The target is an RNA polymerase sigma-70 region 2 domain-containing protein from Sphingobacteriia.

Target sequence: MKEFEKYTDGEVIQKVVKGETKLFEIIIRRYNPFLYKIGRSYNYKHEDTQDLMQDTFIDVFIGLPKFENRSTLKTWIIKIMLNNCYKMQQKWSAKV

Starting nanobody, numbered sequentially along the chain: EVQLVESGGGLVQAGGSLRLSCVASGITVEDHVLAWYRQPPGNERDWVATIIDDDILYADSVKGRFTVSRDNAKNTLYLQMNSLEPEDTATYYCWDYNDLIWGQGTLVTVSS

Structure prediction before any mutation:
Amino acid sequence: MKEFEKYTDGEVIQKVVKGETKLFEIIIRRYNPFLYKIGRSYNYKHEDTQDLMQDTFIDVFIGLPKFENRSTLKTWIIKIMLNNCYKMQQKWSAKV
Amino acid sequence: EVQLVESGGGLVQAGGSLRLSCVASGITVEDHVLAWYRQPPGNERDWVATIIDDDILYADSVKGRFTVSRDNAKNTLYLQMNSLEPEDTATYYCWDYNDLIWGQGTLVTVSS
Repeated sequence: MKEFEKYTDGEVIQKVVKGETKLFEIIIRRYNPFLYKIGRSYNYKHEDTQDLMQDTFIDVFIGLPKFENRSTLKTWIIKIMLNNCYKMQQKWSAKV
Repeated sequence: EVQLVESGGGLVQAGGSLRLSCVASGITVEDHVLAWYRQPPGNERDWVATIIDDDILYADSVKGRFTVSRDNAKNTLYLQMNSLEPEDTATYYCWDYNDLIWGQGTLVTVSS
């Protein structure tokens, strides 16, 4: 993955949507630390935060062909992550 | 430079109402994911509400009493607080998830 770090988010999206799906790992690497901070801000444990991040990246991947660039990719990923955090709160009624 | 400036705090009697404002600069409020948090004296910051596009999520402790709104023309996020209780006493902060930036806060004191 030595050359993947030089692609913009827009370039990665275009390639993934055209079938270079392994390049989605670039998006995961870029946004893992940021999403981890979000999950931890809800006081979720490490393991729960990782599960939420995994669900989020799955949702992002599935939705990527329909991403309309009305917002940045970062904003869009944040929205998906926060919706997943909210669903978890409603399901377990737990919040610290 | 991204800045969030809260205002509207003050002293209010229990049962009263206040409206807080968060004026943003360096961003467009409708393009970011924004939230209200509060920090009671001597305690950690607690989540209050988040606005995501047209959806607003509230903490259970404030549902039905607090309302978030946005005025895009003024680049401002609002928190309308009704039926205030002494437990609502806190410094209220505006938070930008996209930039990981806090405002300076505005103090709300609810007396019994």

All structures and changes in binding described here come from computer predictions, not measurements.

What does N98T+L100Q do in the binder's CDR3? The variant is a poorer predicted binder and is not carried forward. Originally, N98 hydrogen-bonds to the target's K74 and T75 and rests on I78, while L100 lies against target F34 and K37. The variant cannot be placed reliably, so neither swap can be singled out.

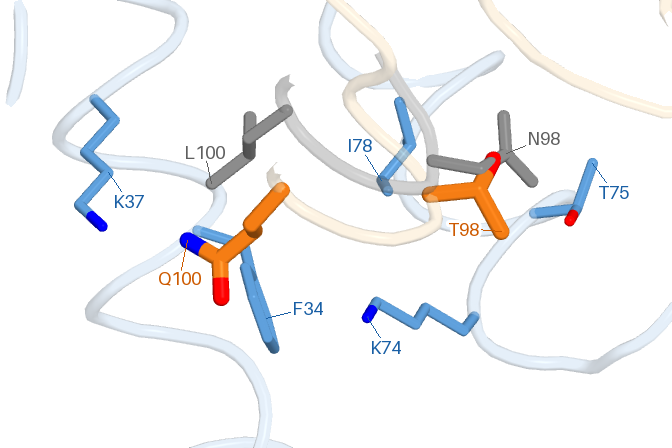
N98T+L100Q near target F34, K37, K74, T75 and I78, with old side chains gray, new ones orange and target residues blue. These views use one predicted model apiece and draw its polar contacts as dashes; the text follows the consensus of the predictions, so the two can differ.

How does Y97F+L100Y, also in CDR3, compare? It is predicted to be deleterious, so the starting design remains the current lead. Y97, which sits against the target's I78 and L82, loses its hydroxyl, and position 100 gains a bulky ring. Without a dependable model of the complex, the cause stays open.

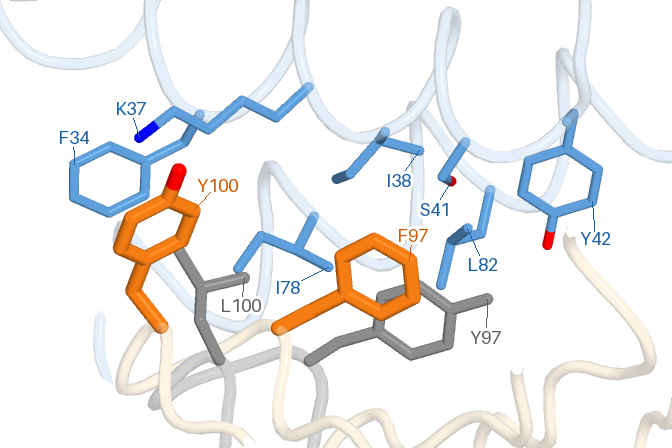
Y97F+L100Y with target F34, K37, I78 and L82.

What follows from L57Q in CDR2? This variant is a far better predicted binder and becomes the current lead. Glutamine keeps leucine's contact with target Y86 and adds a hydrogen bond to target N83, which a hydrocarbon side chain cannot make. The binder's framework also engages, with Y37 hydrogen-bonding to target S41 and R45 making a backbone hydrogen bond with target N43. The amide may help settle the whole binder into place.

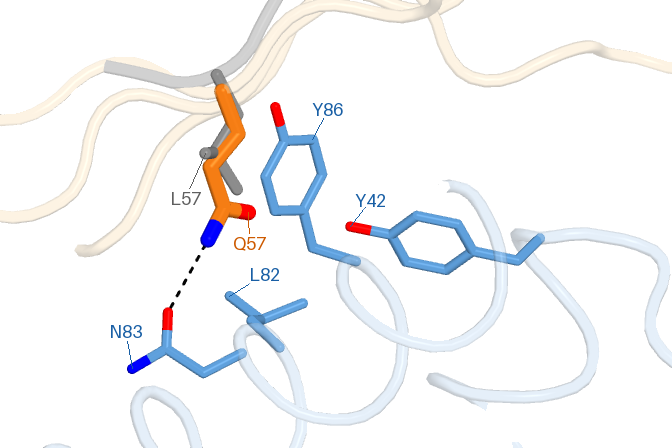
L57Q beside target N83 and Y86.

How does the current lead respond to D31G+D53H, in CDR1 and CDR2? The pair is predicted to be strongly deleterious and is dropped. D31 only grazes target T75, but D53 forms a salt bridge with target K79. Removing that negative charge is a plausible cause, though glycine could also loosen CDR1, and the variant has no trustworthy pose.

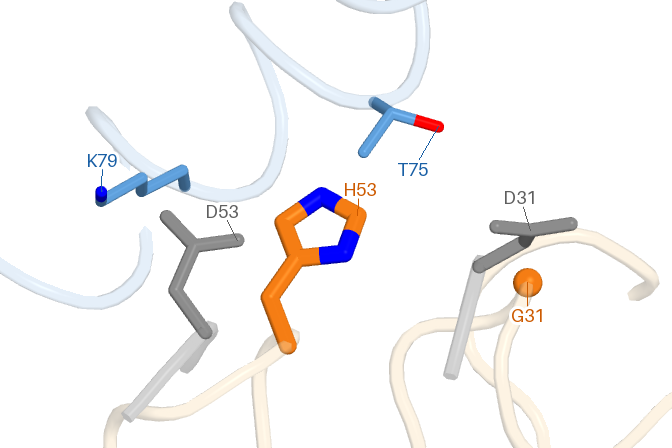
D31G+D53H near target T75 and K79.

What about D31S+N98V, in CDR1 and CDR3? The predicted effect is neutral, and the current lead stays. S31 makes no lasting contact. V98 loses the hydrogen bond to target T75 but keeps the backbone one to K74 and nestles against K74 and I78, while binder V33 leaves I78. Nonpolar contact may make up for the missing polar bond.

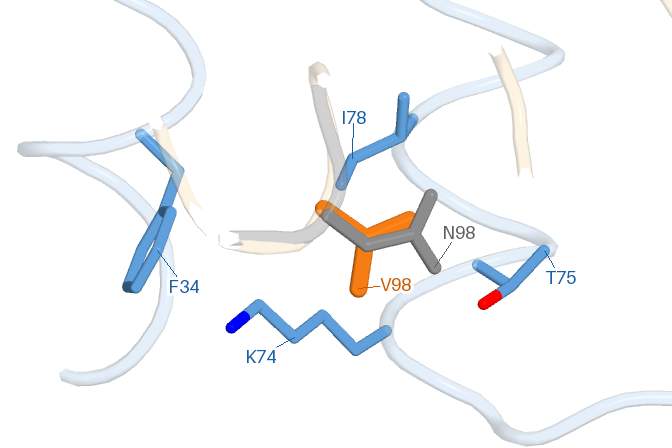
N98V among target K74, T75 and I78.

Where does Q57W in CDR2 leave the design? It is a much poorer predicted binder, so glutamine stays. Tryptophan holds neither target N83 nor Y86. Binder Y97 picks up target Y42, but binder Y37 loses target S41 and binder V33 loses target L82, suggesting that the large ring shifts the whole interface.

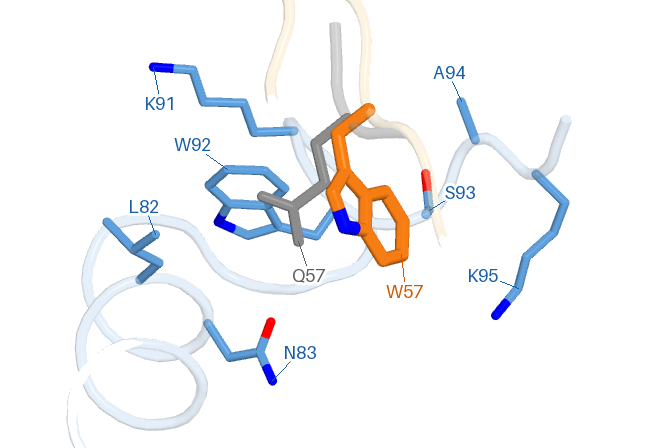
Q57W with target L82, N83 and the stretch from K91 to K95.

What is the effect of I52L+L100K, in CDR2 and CDR3? These swaps are predicted to be highly deleterious and are discarded. I52 normally lies against target K79 and L82, and L100 against target F34 and K37. No reliable pose emerges, but a lysine beside K37 could bring charge repulsion and cover F34 poorly.

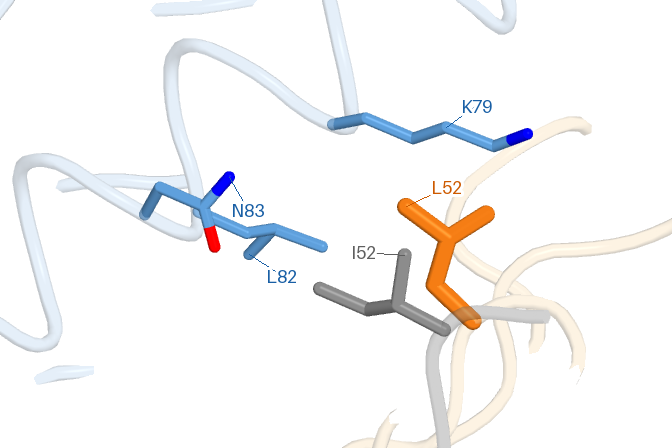
I52L laid onto the earlier design's pose, near target K79, L82 and N83.

How does D53S in CDR2 fare? A poorer predicted binder results, and aspartate is retained. Serine, short and uncharged, gives up the salt bridge to target K79 and finds no stable replacement. As the only swap, it points to the value of a negative charge here.

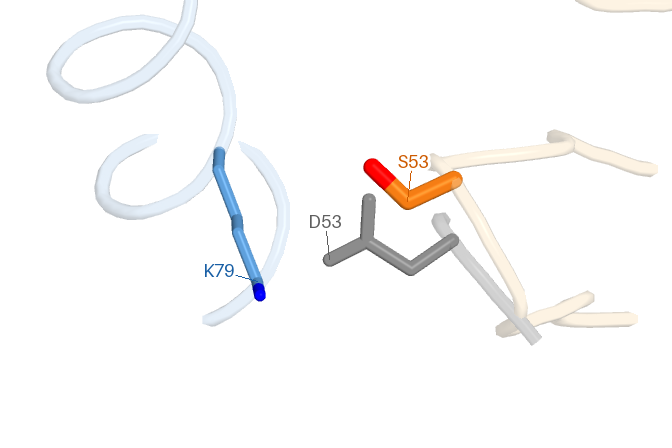
D53S with target K79.

What happens with T50M+Q57V, both in CDR2? The variant is a far poorer predicted binder and is set aside. T50 just brushes the target's Y42 and L82, while Q57 engages target N83 and Y86. Valine cannot supply the hydrogen bond to N83, and methionine may crowd its neighbors, but with no credible pose both explanations are tentative.

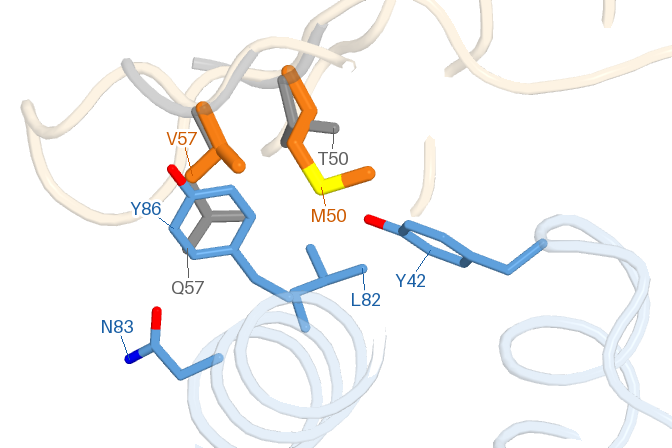
T50M+Q57V laid onto the earlier design's pose, near target Y42, L82, N83 and Y86.

What does Y58H+L100M, in CDR2 and CDR3, bring? The pair is predicted to be beneficial, and both swaps enter the current lead. H58 skims target Y86 as tyrosine did, and M100 covers target F34 and K37 as leucine did. Flexible methionine might fit that surface more closely, but the unchanged contacts do not explain the gain or show which swap provides it.

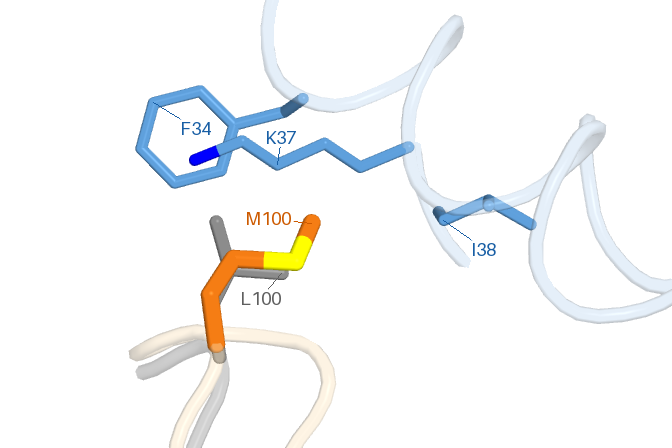
L100M against target F34, K37 and I38.

How does CDR3 take Y97W+N98L? The prediction is strongly deleterious, leaving the current lead in place. Y97 contacts target I38, I78 and L82, whereas W97 abandons I78 and reaches S41 and Y42. L98 keeps the backbone bond to target K74 but cannot hydrogen-bond to T75. Binder V33 also comes away from target I78 and L82, so the larger ring may be prying this hydrophobic patch apart.

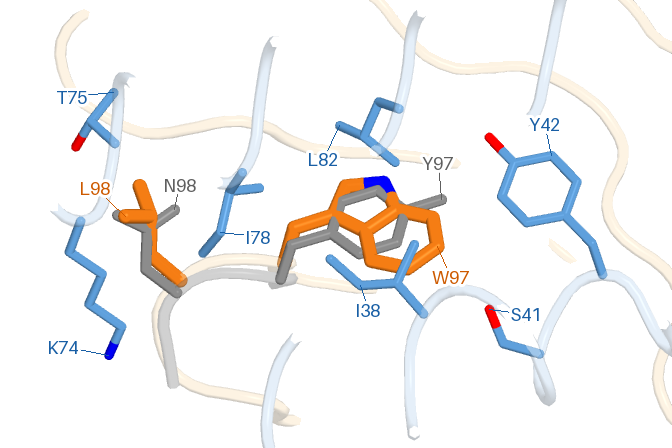
Y97W+N98L with target I38, S41, Y42, T75, I78 and L82.

And I52V+N98L, in CDR2 and CDR3? This combination is predicted to be neutral and is not adopted. V52 still reaches target K79 and L82. L98 keeps the K74 backbone bond and leans on T75 without hydrogen-bonding to it. Binder residues 33 and 98 lose target I78, while binder D53 and D60 gain packing on target K79 and S93, respectively. Leucine's tolerance here suggests that Y97W drove the previous variant's decline.

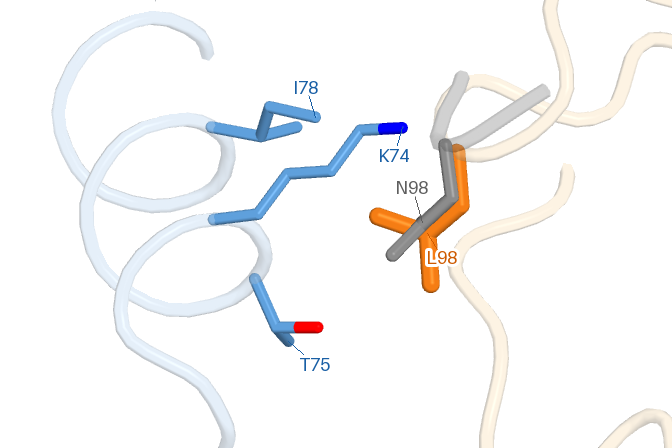
N98L near target K74, T75 and I78.

What comes of V33I+I52L, in CDR1 and CDR2? Predicted binding is about the same, so the current lead stands. I33 adds target T75 to valine's contacts with I78, K79 and L82, and L52 preserves those with K79 and L82. Both sites seem to accept similar aliphatic side chains, which makes L100K the likelier problem in I52L+L100K.

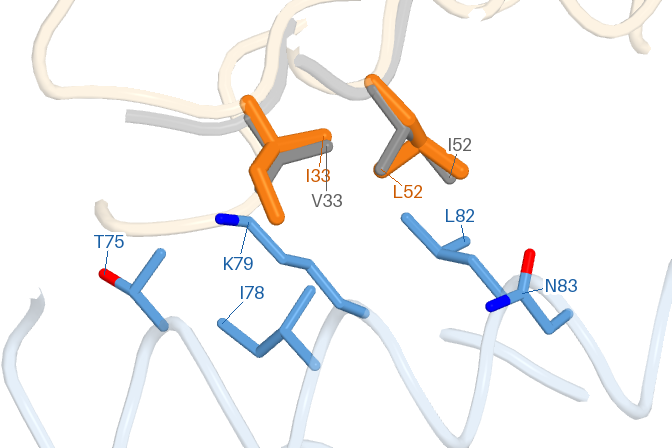
V33I+I52L beside target T75, I78, K79 and L82.

How does I56L+Y97I, in CDR2 and CDR3, turn out? It is a better predicted binder and takes over as the current lead. L56 lightly touches target Y86, where isoleucine had no consistent partner. I97 keeps target I38, I78 and L82 and adds F34, while binder W95 now meets target S41. A compact, branched side chain may fit this nonpolar patch better than a ring, although the swaps are not tested separately.

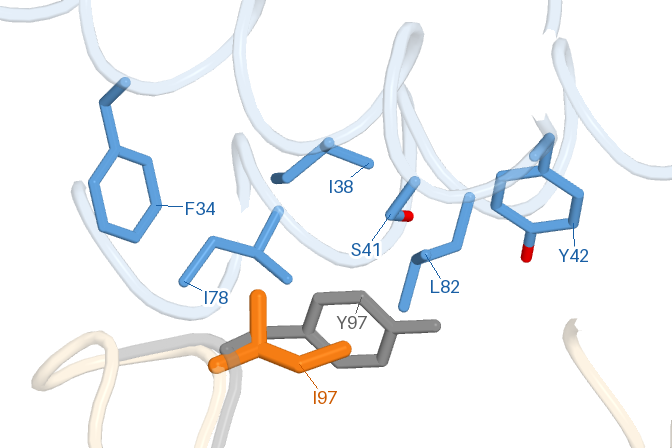
Y97I among target F34, I38, I78 and L82.

What does V33I in CDR1 do alone? The swap is predicted to be neutral, and valine stays. Isoleucine again extends to target T75 while keeping I78, K79 and L82. Valine apparently already covers the surface that matters.

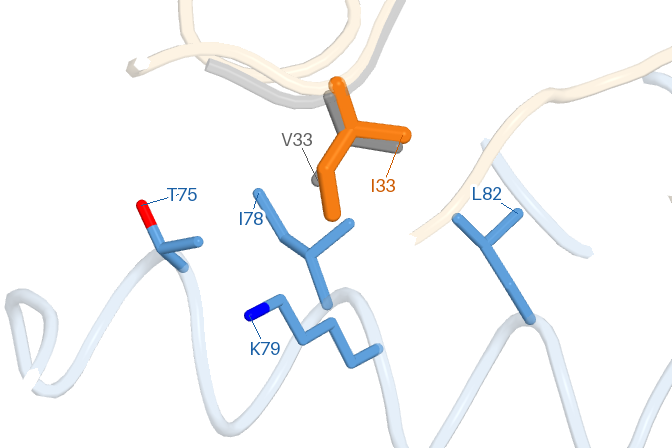
V33I against target T75, I78, K79 and L82.

What is the result of D31E in CDR1? Predicted binding hardly moves, and the swap is left out. Glutamate has the same charge as aspartate and makes the same glancing contact with target T75, as befits a position at the rim of the interface.

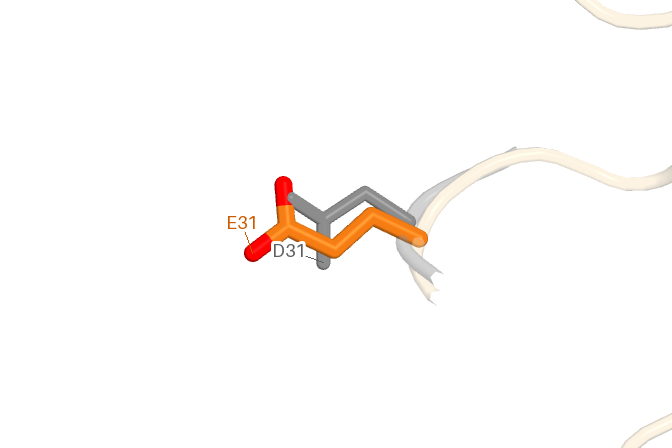
D31E, with no target residue close enough to be drawn.

How do the CDR3 swaps I97V+N98D perform? Together they are predicted to be neutral, so neither is kept. The smaller V97 holds target I38 and I78 but lets go of F34 and L82. D98 preserves the hydrogen bonds to target K74 and T75 and adds packing on T75, and binder M100 gains target I38. These gains and losses may cancel.

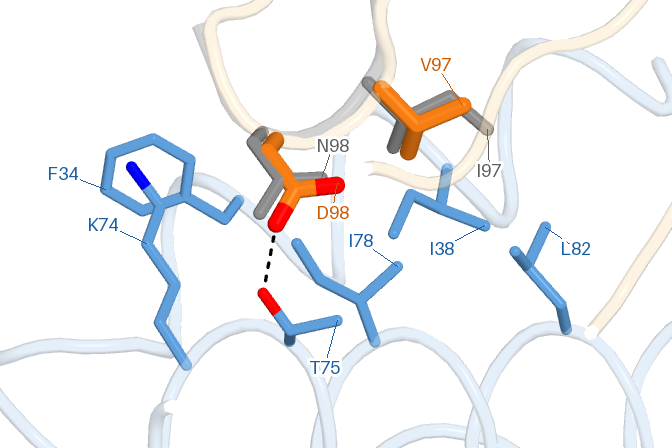
I97V+N98D with target F34, I38, K74, T75, I78 and L82.

What does T50R do in CDR2? It is predicted to be deleterious, and threonine remains. Where threonine scarcely meets the target, arginine hydrogen-bonds to target Y42 and the backbone of L82, and presses against L82. The added contacts do not explain the decline, though burying a large charged group may cost more than they return.

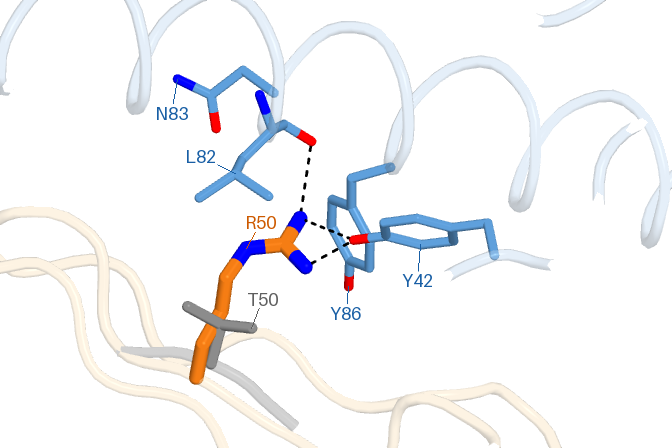
T50R near target Y42, L82, N83 and Y86.

The best design overall carries I56L+L57Q+Y58H+Y97I+L100M. It is a far better predicted binder than the starting nanobody, with a confidently modelled interface.

Final sequence: EVQLVESGGGLVQAGGSLRLSCVASGITVEDHVLAWYRQPPGNERDWVATIIDDDLQHADSVKGRFTVSRDNAKNTLYLQMNSLEPEDTATYYCWDINDMIWGQGTLVTVSS

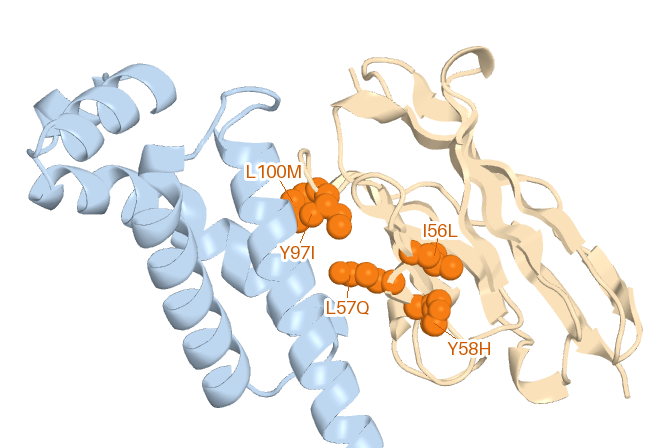
The whole final complex, with the target pale blue, the binder pale orange and side chains that differ from the start as orange spheres.

The predictions favor a binder that covers the target's helical, largely nonpolar surface at F34, I38, I78 and L82 with moderately sized aliphatic side chains. Binder I97 sits centrally, M100 covers target F34 and K37, and V33 and I52 lie against target K79 and L82. Similar aliphatic residues appear acceptable at 33 and 52.

Around this patch, the predictions favor glutamine at binder position 57 for target N83 and Y86, and aspartate at 53 for target K79. Position 98 is more permissive, keeping its backbone bond to target K74 with several side chains, and 31 contributes little direct contact. The framework completes the interface, with Y37 and W95 at target S41, R45 and D46 at target N43, and W47 against target Y42, Y86 and Q89.

The predictions argue against tryptophan at 57, arginine at 50 and removing the charge at 53. Tryptophan at 97 and lysine at 100 are also suspect, though each appears only in a paired swap. Extra contacts alone do not reliably improve predicted binding.